# Side-chain replacements in an antibody against a FeoA-like protein

The target was the ferrous iron transporter FeoA-like domain-containing protein from Thermofilum: MSKRTALAYVPPGSIVKVIDVSGGYGSIRRLYEMGIVPGSEVKVVFNSAGPTVLEKNGTRIAIGKGLAMKVIVEVLSHE

The starting Fv, with heavy (HC) and light (LC) chains each numbered sequentially, was: VH: QVQLQESGPGLVKPSQTLSLTCSFSGFSFSTDIVSVGWIRQPSGKGLEWLAYIWSQGDVNYNPSLKSRLTISKDTSKNQVSLKITSVTAADTAVYFCARKDSGTAAYWGQGTLVTVSS VL: DIQMTQSTSSLSASVGDRVTITCRASQRISNYLAWYQQKPGKAVKLLIYYASSLASGVPSRFSGSGSGTDYTLTISSLQQEDFATYFCQQYFLGLRTFGQGTKLEIK

Modelled complex:
Amino acid sequence: MSKRTALAYVPPGSIVKVIDVSGGYGSIRRLYEMGIVPGSEVKVVFNSAGPTVLEKNGTRIAIGKGLAMKVIVEVLSHE
Amino acid sequence: QVQLQESGPGLVKPSQTLSLTCSFSGFSFSTDIVSVGWIRQPSGKGLEWLAYIWSQGDVNYNPSLKSRLTISKDTSKNQVSLKITSVTAADTAVYFCARKDSGTAAYWGQGTLVTVSS
Amino acid sequence: DIQMTQSTSSLSASVGDRVTITCRASQRISNYLAWYQQKPGKAVKLLIYYASSLASGVPSRFSGSGSGTDYTLTISSLQQEDFATYFCQQYFLGLRTFGQGTKLEIK
């Protein structure tokens, strides 16, 4: 059983699968517009201070810590 | 092994508050990041989503019903409760508890009938 | 709000038939579409998510297809245990609405 966590806690270098988004409709809409949707896979590039930075298909996406707390993920691998 | 069981009053008078409790097993709100909530089905009609609550405390309500709904959790008891205020005959339905997985209701309880009648 | 329409409320079929149930959304839902099976006395069962992905433990005779606003559940060879009511549900942008259901009955 894969353990789920909030994106805000995932160490850099991890590849994650987005499982769900726990926030309100405004947060959900913002995340979906950036391609952060259930079923998508992204790499965590930075996640130590300030925003969480993700990479998807060569494109970097920055999201604030508050929003990253709302993204529920499953860690697939770590590099 | 995931199981959900609804408990409700059976009969509620109009204008009163309907209270429902879902007890679940096979996962834990204290150790898992999951969402549990409520879906209802009026007799001979379709399904209507009501609310979900996440183990970390976030809630999502059906916007059309939000003003009458309150969802809450008891983490130590693995229970989720729903209150619906100011009920009418339109609130008569079978109420299902469900666990959400990847945006969908992956596990359902058997349902409990609540009738609103004078 | 996004309305989900299942144009057929009741469908008759025989064991062995190929059955198709349709569902239409009032706007594009980007494949955030699930199918559920409901039988009296049993828990509702998730069959299909993300329009075409088979849920765990669901027989391979079930399949989902479609895109945009038009979605289809197909049962390739109907079995006795498949007589039930089938609901579609959209979950685009975290909102959730169900179709009114299609009851599949023995012919």

Every structure and every effect on binding described here was computed, not measured.

## The HC loops at target R4 and D20

Trial 1 introduced HC D101E and S102R, and the predicted consequence for complex formation was a gain. The longer acid kept the salt bridge to target R4. HC S102 had only grazed the target, and the arginine replacing it put a positive charge near that same R4, so the contacts did not explain the gain. Both replacements entered the running best.

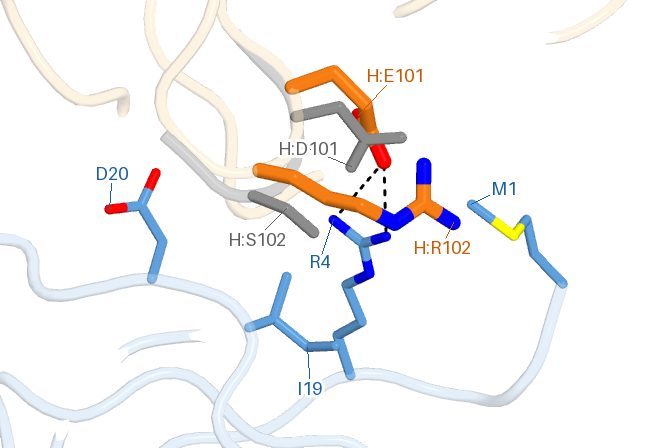
HC D101E and S102R near target R4, I19 and D20, with old side chains gray, new ones orange and target residues blue. Each close-up shows one of several predicted models, with close polar atoms joined by dashes; the text goes by what most predictions agree on, which may be fewer bonds.

In trial 2, HC W54Y with V59I was predicted to be highly detrimental to binding. HC W54 had lain against target D20, S22 and I72, while HC V59 had no stable contact. The variant could not be placed reliably, perhaps because tyrosine covers less surface than tryptophan.

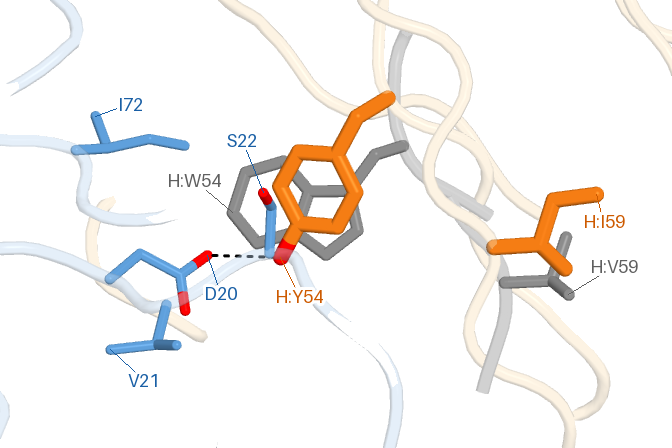
HC W54Y and V59I with target D20, S22 and I72.

## LC CDR3 and the target helix

Relative to the running best, trial 3's HC G103M and LC L93F were expected to bind far worse. The backbone of HC G103 had hydrogen-bonded to target D20, and LC L93 had rested on target R29 and Y32. No dependable pose emerged; added bulk at either site may have spoiled the fit.

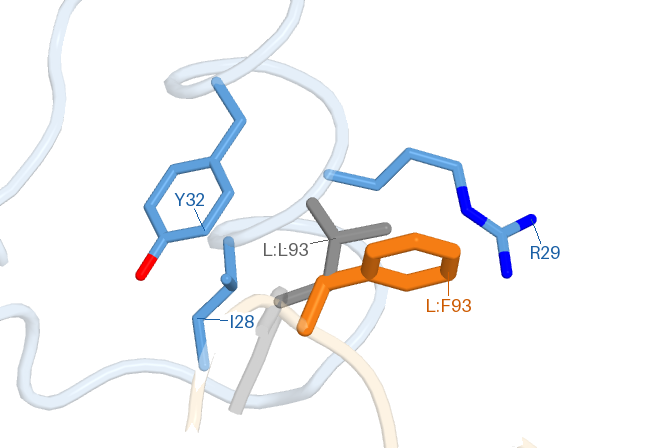
LC L93F beside target I28, R29 and Y32.

Trial 4 paired LC L93Y with G94L, for a large predicted loss of binding. LC L93 had contacted target R29 and Y32, and LC G94 had skimmed target Y25 and I28. Larger residues might have crowded this helix, but the new pose was too uncertain to tell.

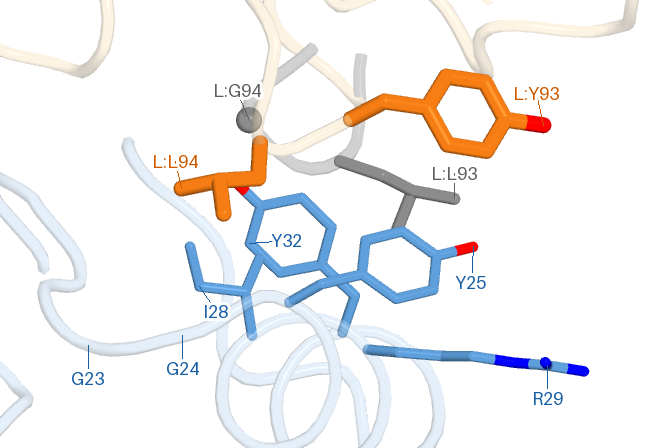
LC L93Y and G94L along target Y25, I28, R29 and Y32.

## HC CDR2 and CDR3 along target I19 to G23

In trial 5, HC Q56N and the reversion E101D were predicted to be highly beneficial for binding. Each side chain became one methylene shorter yet kept its interaction: HC N56 hydrogen-bonded to target S22, and HC D101 formed a salt bridge with target R4. HC R102 also settled against target I19. Shorter side chains may have made the same bonds while giving up less freedom. Both replacements were carried forward.

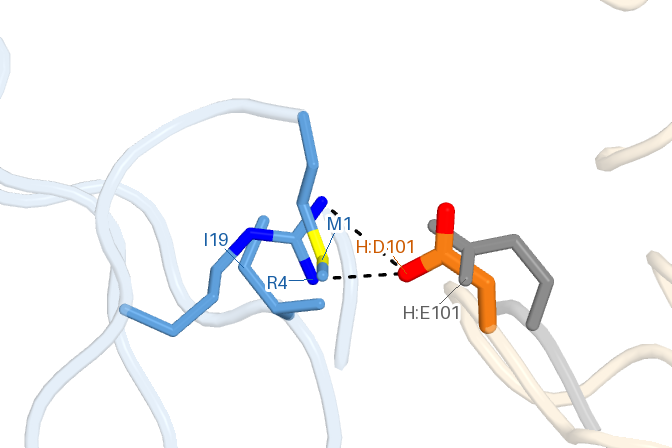
HC E101D near target M1, R4 and I19.

Against this new running best, HC N56F with R102S in trial 6 was expected to bind much more weakly. Phenylalanine traded the hydrogen bond to target S22 for packing against target I72, serine only brushed target I19, and HC D58 stopped packing against S22. The new nonpolar contacts, including one between LC Y32 and target V37, apparently did not compensate.

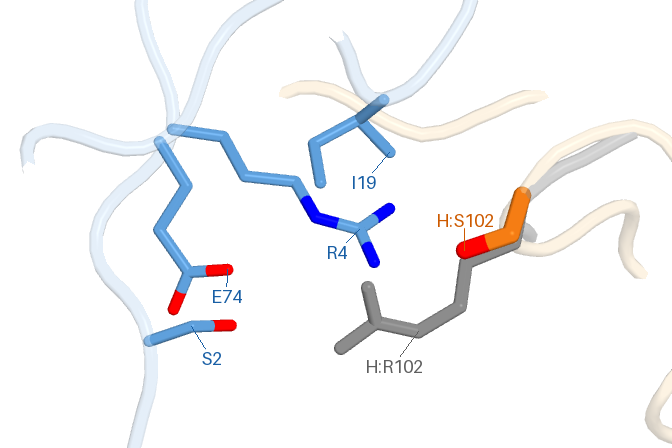
HC R102S with target R4, I19 and E74.

Trial 7 combined HC N60R and R102S, and computed binding fell steeply. HC R60 kept the hydrogen bond to the backbone of target G23, added one to that of V21 and leaned on target Y25. However, position 102 lost its packing against target I19, HC W54 left target I72, and HC Y61 and G103 lost backbone hydrogen bonds to target Y25 and D20, respectively. Local gains can come with losses elsewhere.

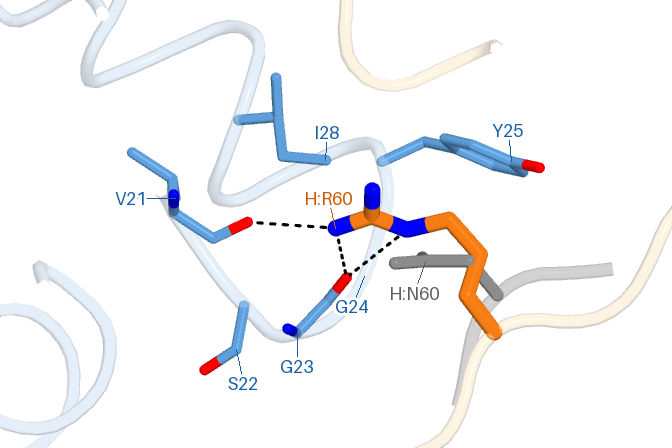
HC N60R beside target V21, G23 and Y25.

In trial 8, HC D58N and LC G94W were predicted to harm binding severely. HC D58 had hydrogen-bonded to target S22 and formed a salt bridge with target K70, which a neutral amide cannot do. Tryptophan added bulk where LC G94 had lightly touched the helix. Without a trustworthy pose, either remained a possible cause.

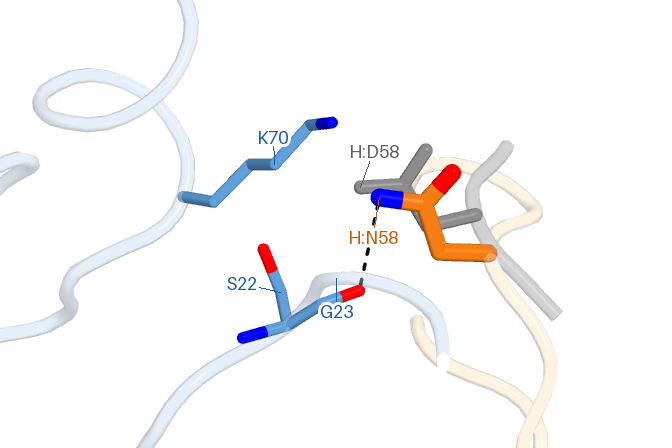
HC D58N with target S22, G23 and K70.

Trial 9's HC W54Y and K100Y were expected to bind far worse than the running best. HC Y54 retained most of the tryptophan's packing and hydrogen-bonded to target D20. HC Y100, however, made no lasting contact where lysine had formed a salt bridge with D20, and the backbone bonds from HC Y61 and G103 disappeared. Leaving the acid without its positive partner plausibly contributed.

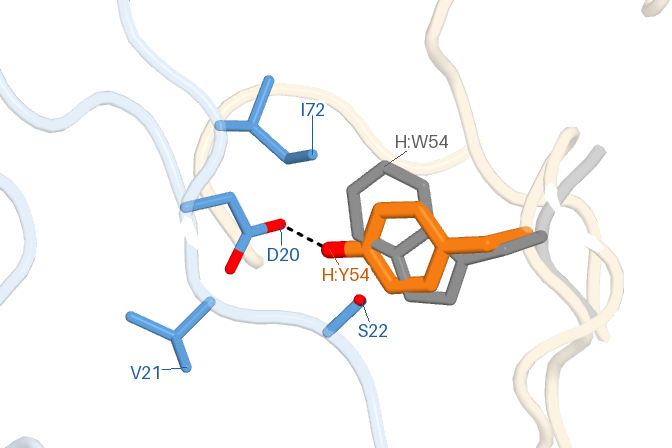
HC W54Y against target D20, V21, S22 and I72.

Trial 10 tested HC G103Y with LC L93W, and the modelled consequence was a large loss. The glycine backbone had bonded to target D20, and the leucine had touched target Y32. No credible arrangement was found for the variant, suggesting that at least one site had little room for a large ring.

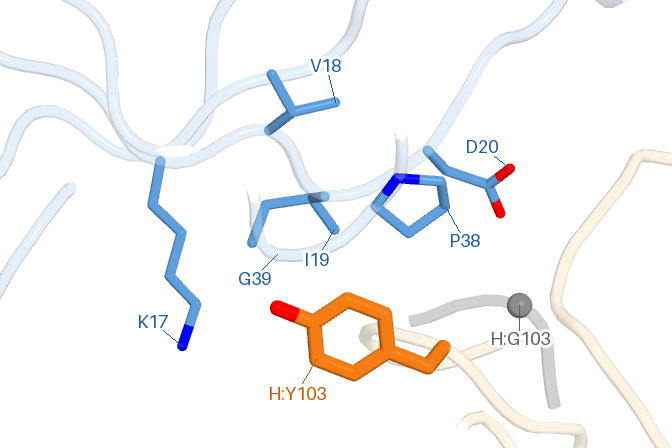
HC G103Y near target I19, D20 and P38.

In trial 11, HC K100R with R102S was predicted to be strongly detrimental. HC R100 preserved the salt bridge to target D20, whereas HC S102 gave up the packing against target I19. R102S had now appeared in three losing pairs, hinting that arginine was useful there, though it was never changed alone.

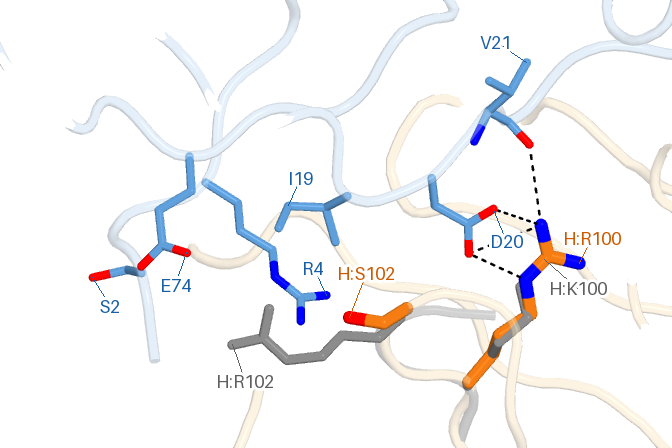
HC K100R and R102S with target R4, I19 and D20.

## The LC loops at target Y32 and P38

Compared with the running best, LC Y32V and L93I in trial 12 were expected to bind much worse. Valine still touched target P38 but lost the tyrosine's hydrogen bond to its backbone. Isoleucine still met target Y32, while LC L95 came away from target Y25. New packing by LC Y50 and Y91 around target P38 seemingly could not offset these changes.

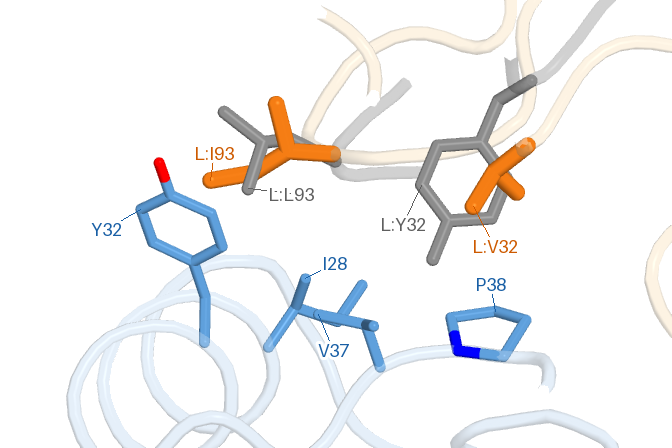
LC Y32V and L93I beside target Y32, V37 and P38.

## The HC around target K70 and D20

Trial 13 brought HC D58S and G103R, with a sharp predicted drop in binding. Serine removed the charge that had paired with target K70, and arginine put a long side chain where the glycine backbone had bonded to target D20. Either could have mattered, as the variant had no reliable pose.

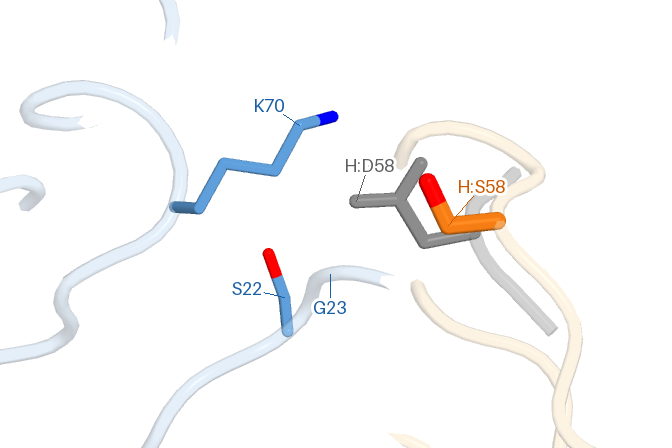
HC D58S, laid onto the earlier design's pose, with target S22, G23 and K70.

In trial 14, HC D58L and R102G were predicted to be very damaging to binding. Leucine's side chain could not reproduce the polar bonds to target S22 and K70, and glycine removed the side chain that had lain against target I19. The complex could not be modelled with confidence, so these explanations remained tentative.

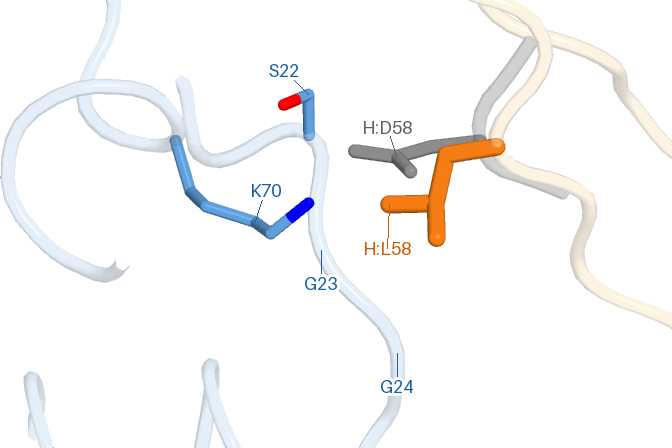
HC D58L, superimposed on the earlier design's pose, near target S22 and K70.

Relative to the running best, HC I33V and K100R in trial 15 were expected to bind better. Valine kept the contact with target I72 and exchanged target T5 for R4. HC R100 retained the salt bridge to target D20 and added a hydrogen bond to the backbone of target V21, while HC N60 gained one to that of target S22. HC R102 no longer packed against target I19. Arginine's broad guanidinium group may have helped by reaching acid and backbone together, but its share was not isolated. Both replacements were kept.

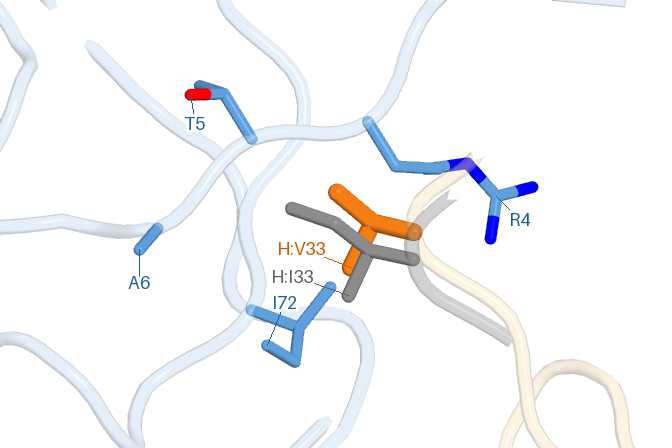
HC I33V among target R4, T5 and I72.

Trial 16 joined HC W54Y with R100Q, and the predicted result was a large loss. The smaller ring replaced one that had covered target D20, S22 and I72, and glutamine removed the charge facing D20. No convincing pose remained, possibly because two partners of that acid had changed at once.

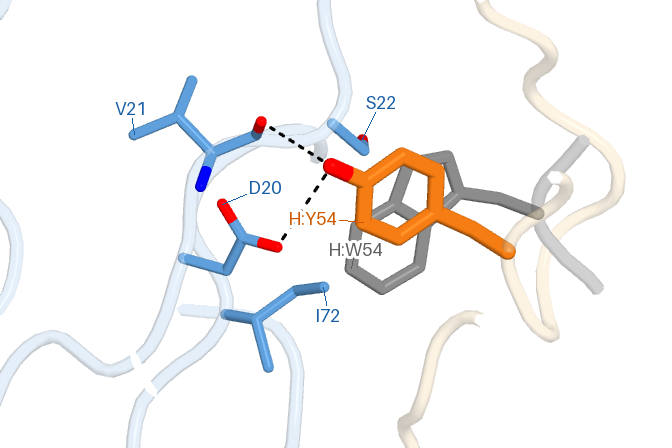
HC W54Y alongside target D20, S22 and I72.

## The interface as a whole

The overall best design came from trial 15 and carried HC I33V, Q56N, K100R and S102R, with the LC unchanged. Its interface was modelled with confidence, and it was predicted to bind far better than the start.

Its sequence was: VH: QVQLQESGPGLVKPSQTLSLTCSFSGFSFSTDVVSVGWIRQPSGKGLEWLAYIWSNGDVNYNPSLKSRLTISKDTSKNQVSLKITSVTAADTAVYFCARRDRGTAAYWGQGTLVTVSS VL: DIQMTQSTSSLSASVGDRVTITCRASQRISNYLAWYQQKPGKAVKLLIYYASSLASGVPSRFSGSGSGTDYTLTISSLQQEDFATYFCQQYFLGLRTFGQGTKLEIK

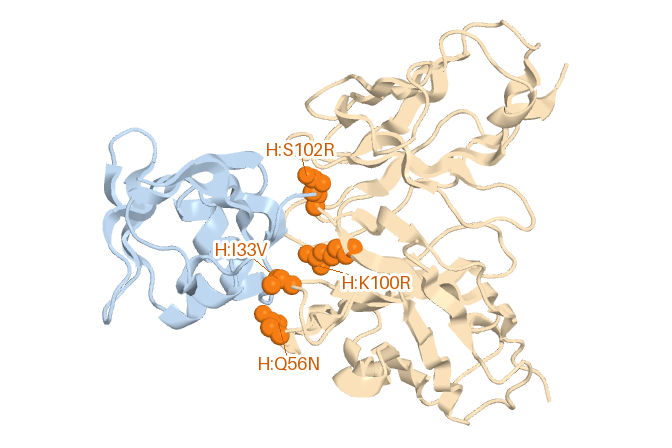
The whole final complex, with the target pale blue, the binder pale orange and side chains that differ from the start as orange spheres.

The predictions favored matching the target's charges: a positive residue at HC 100, arginine in the best design, for target D20, and aspartates at HC 58 and 101 for target K70 and R4. They also favored asparagines at HC 56 and 60 to hydrogen-bond around target S22 and G23, with tryptophan at HC 54 and a compact aliphatic residue at HC 33 against target I72. Every improved design had HC R102, although its contacts did not establish why. On the LC, the favored design kept Y32 against target P38, F92 and L93 against target Y32, and L95 against target Y25.

The predictions disfavored pairs that removed the charge at HC 58, 100 or 102, put tyrosine at HC 54, enlarged HC G103 or LC G94, or replaced LC L93. Because every replacement was tested with a partner, these warnings applied more firmly to the pairs than to any single residue.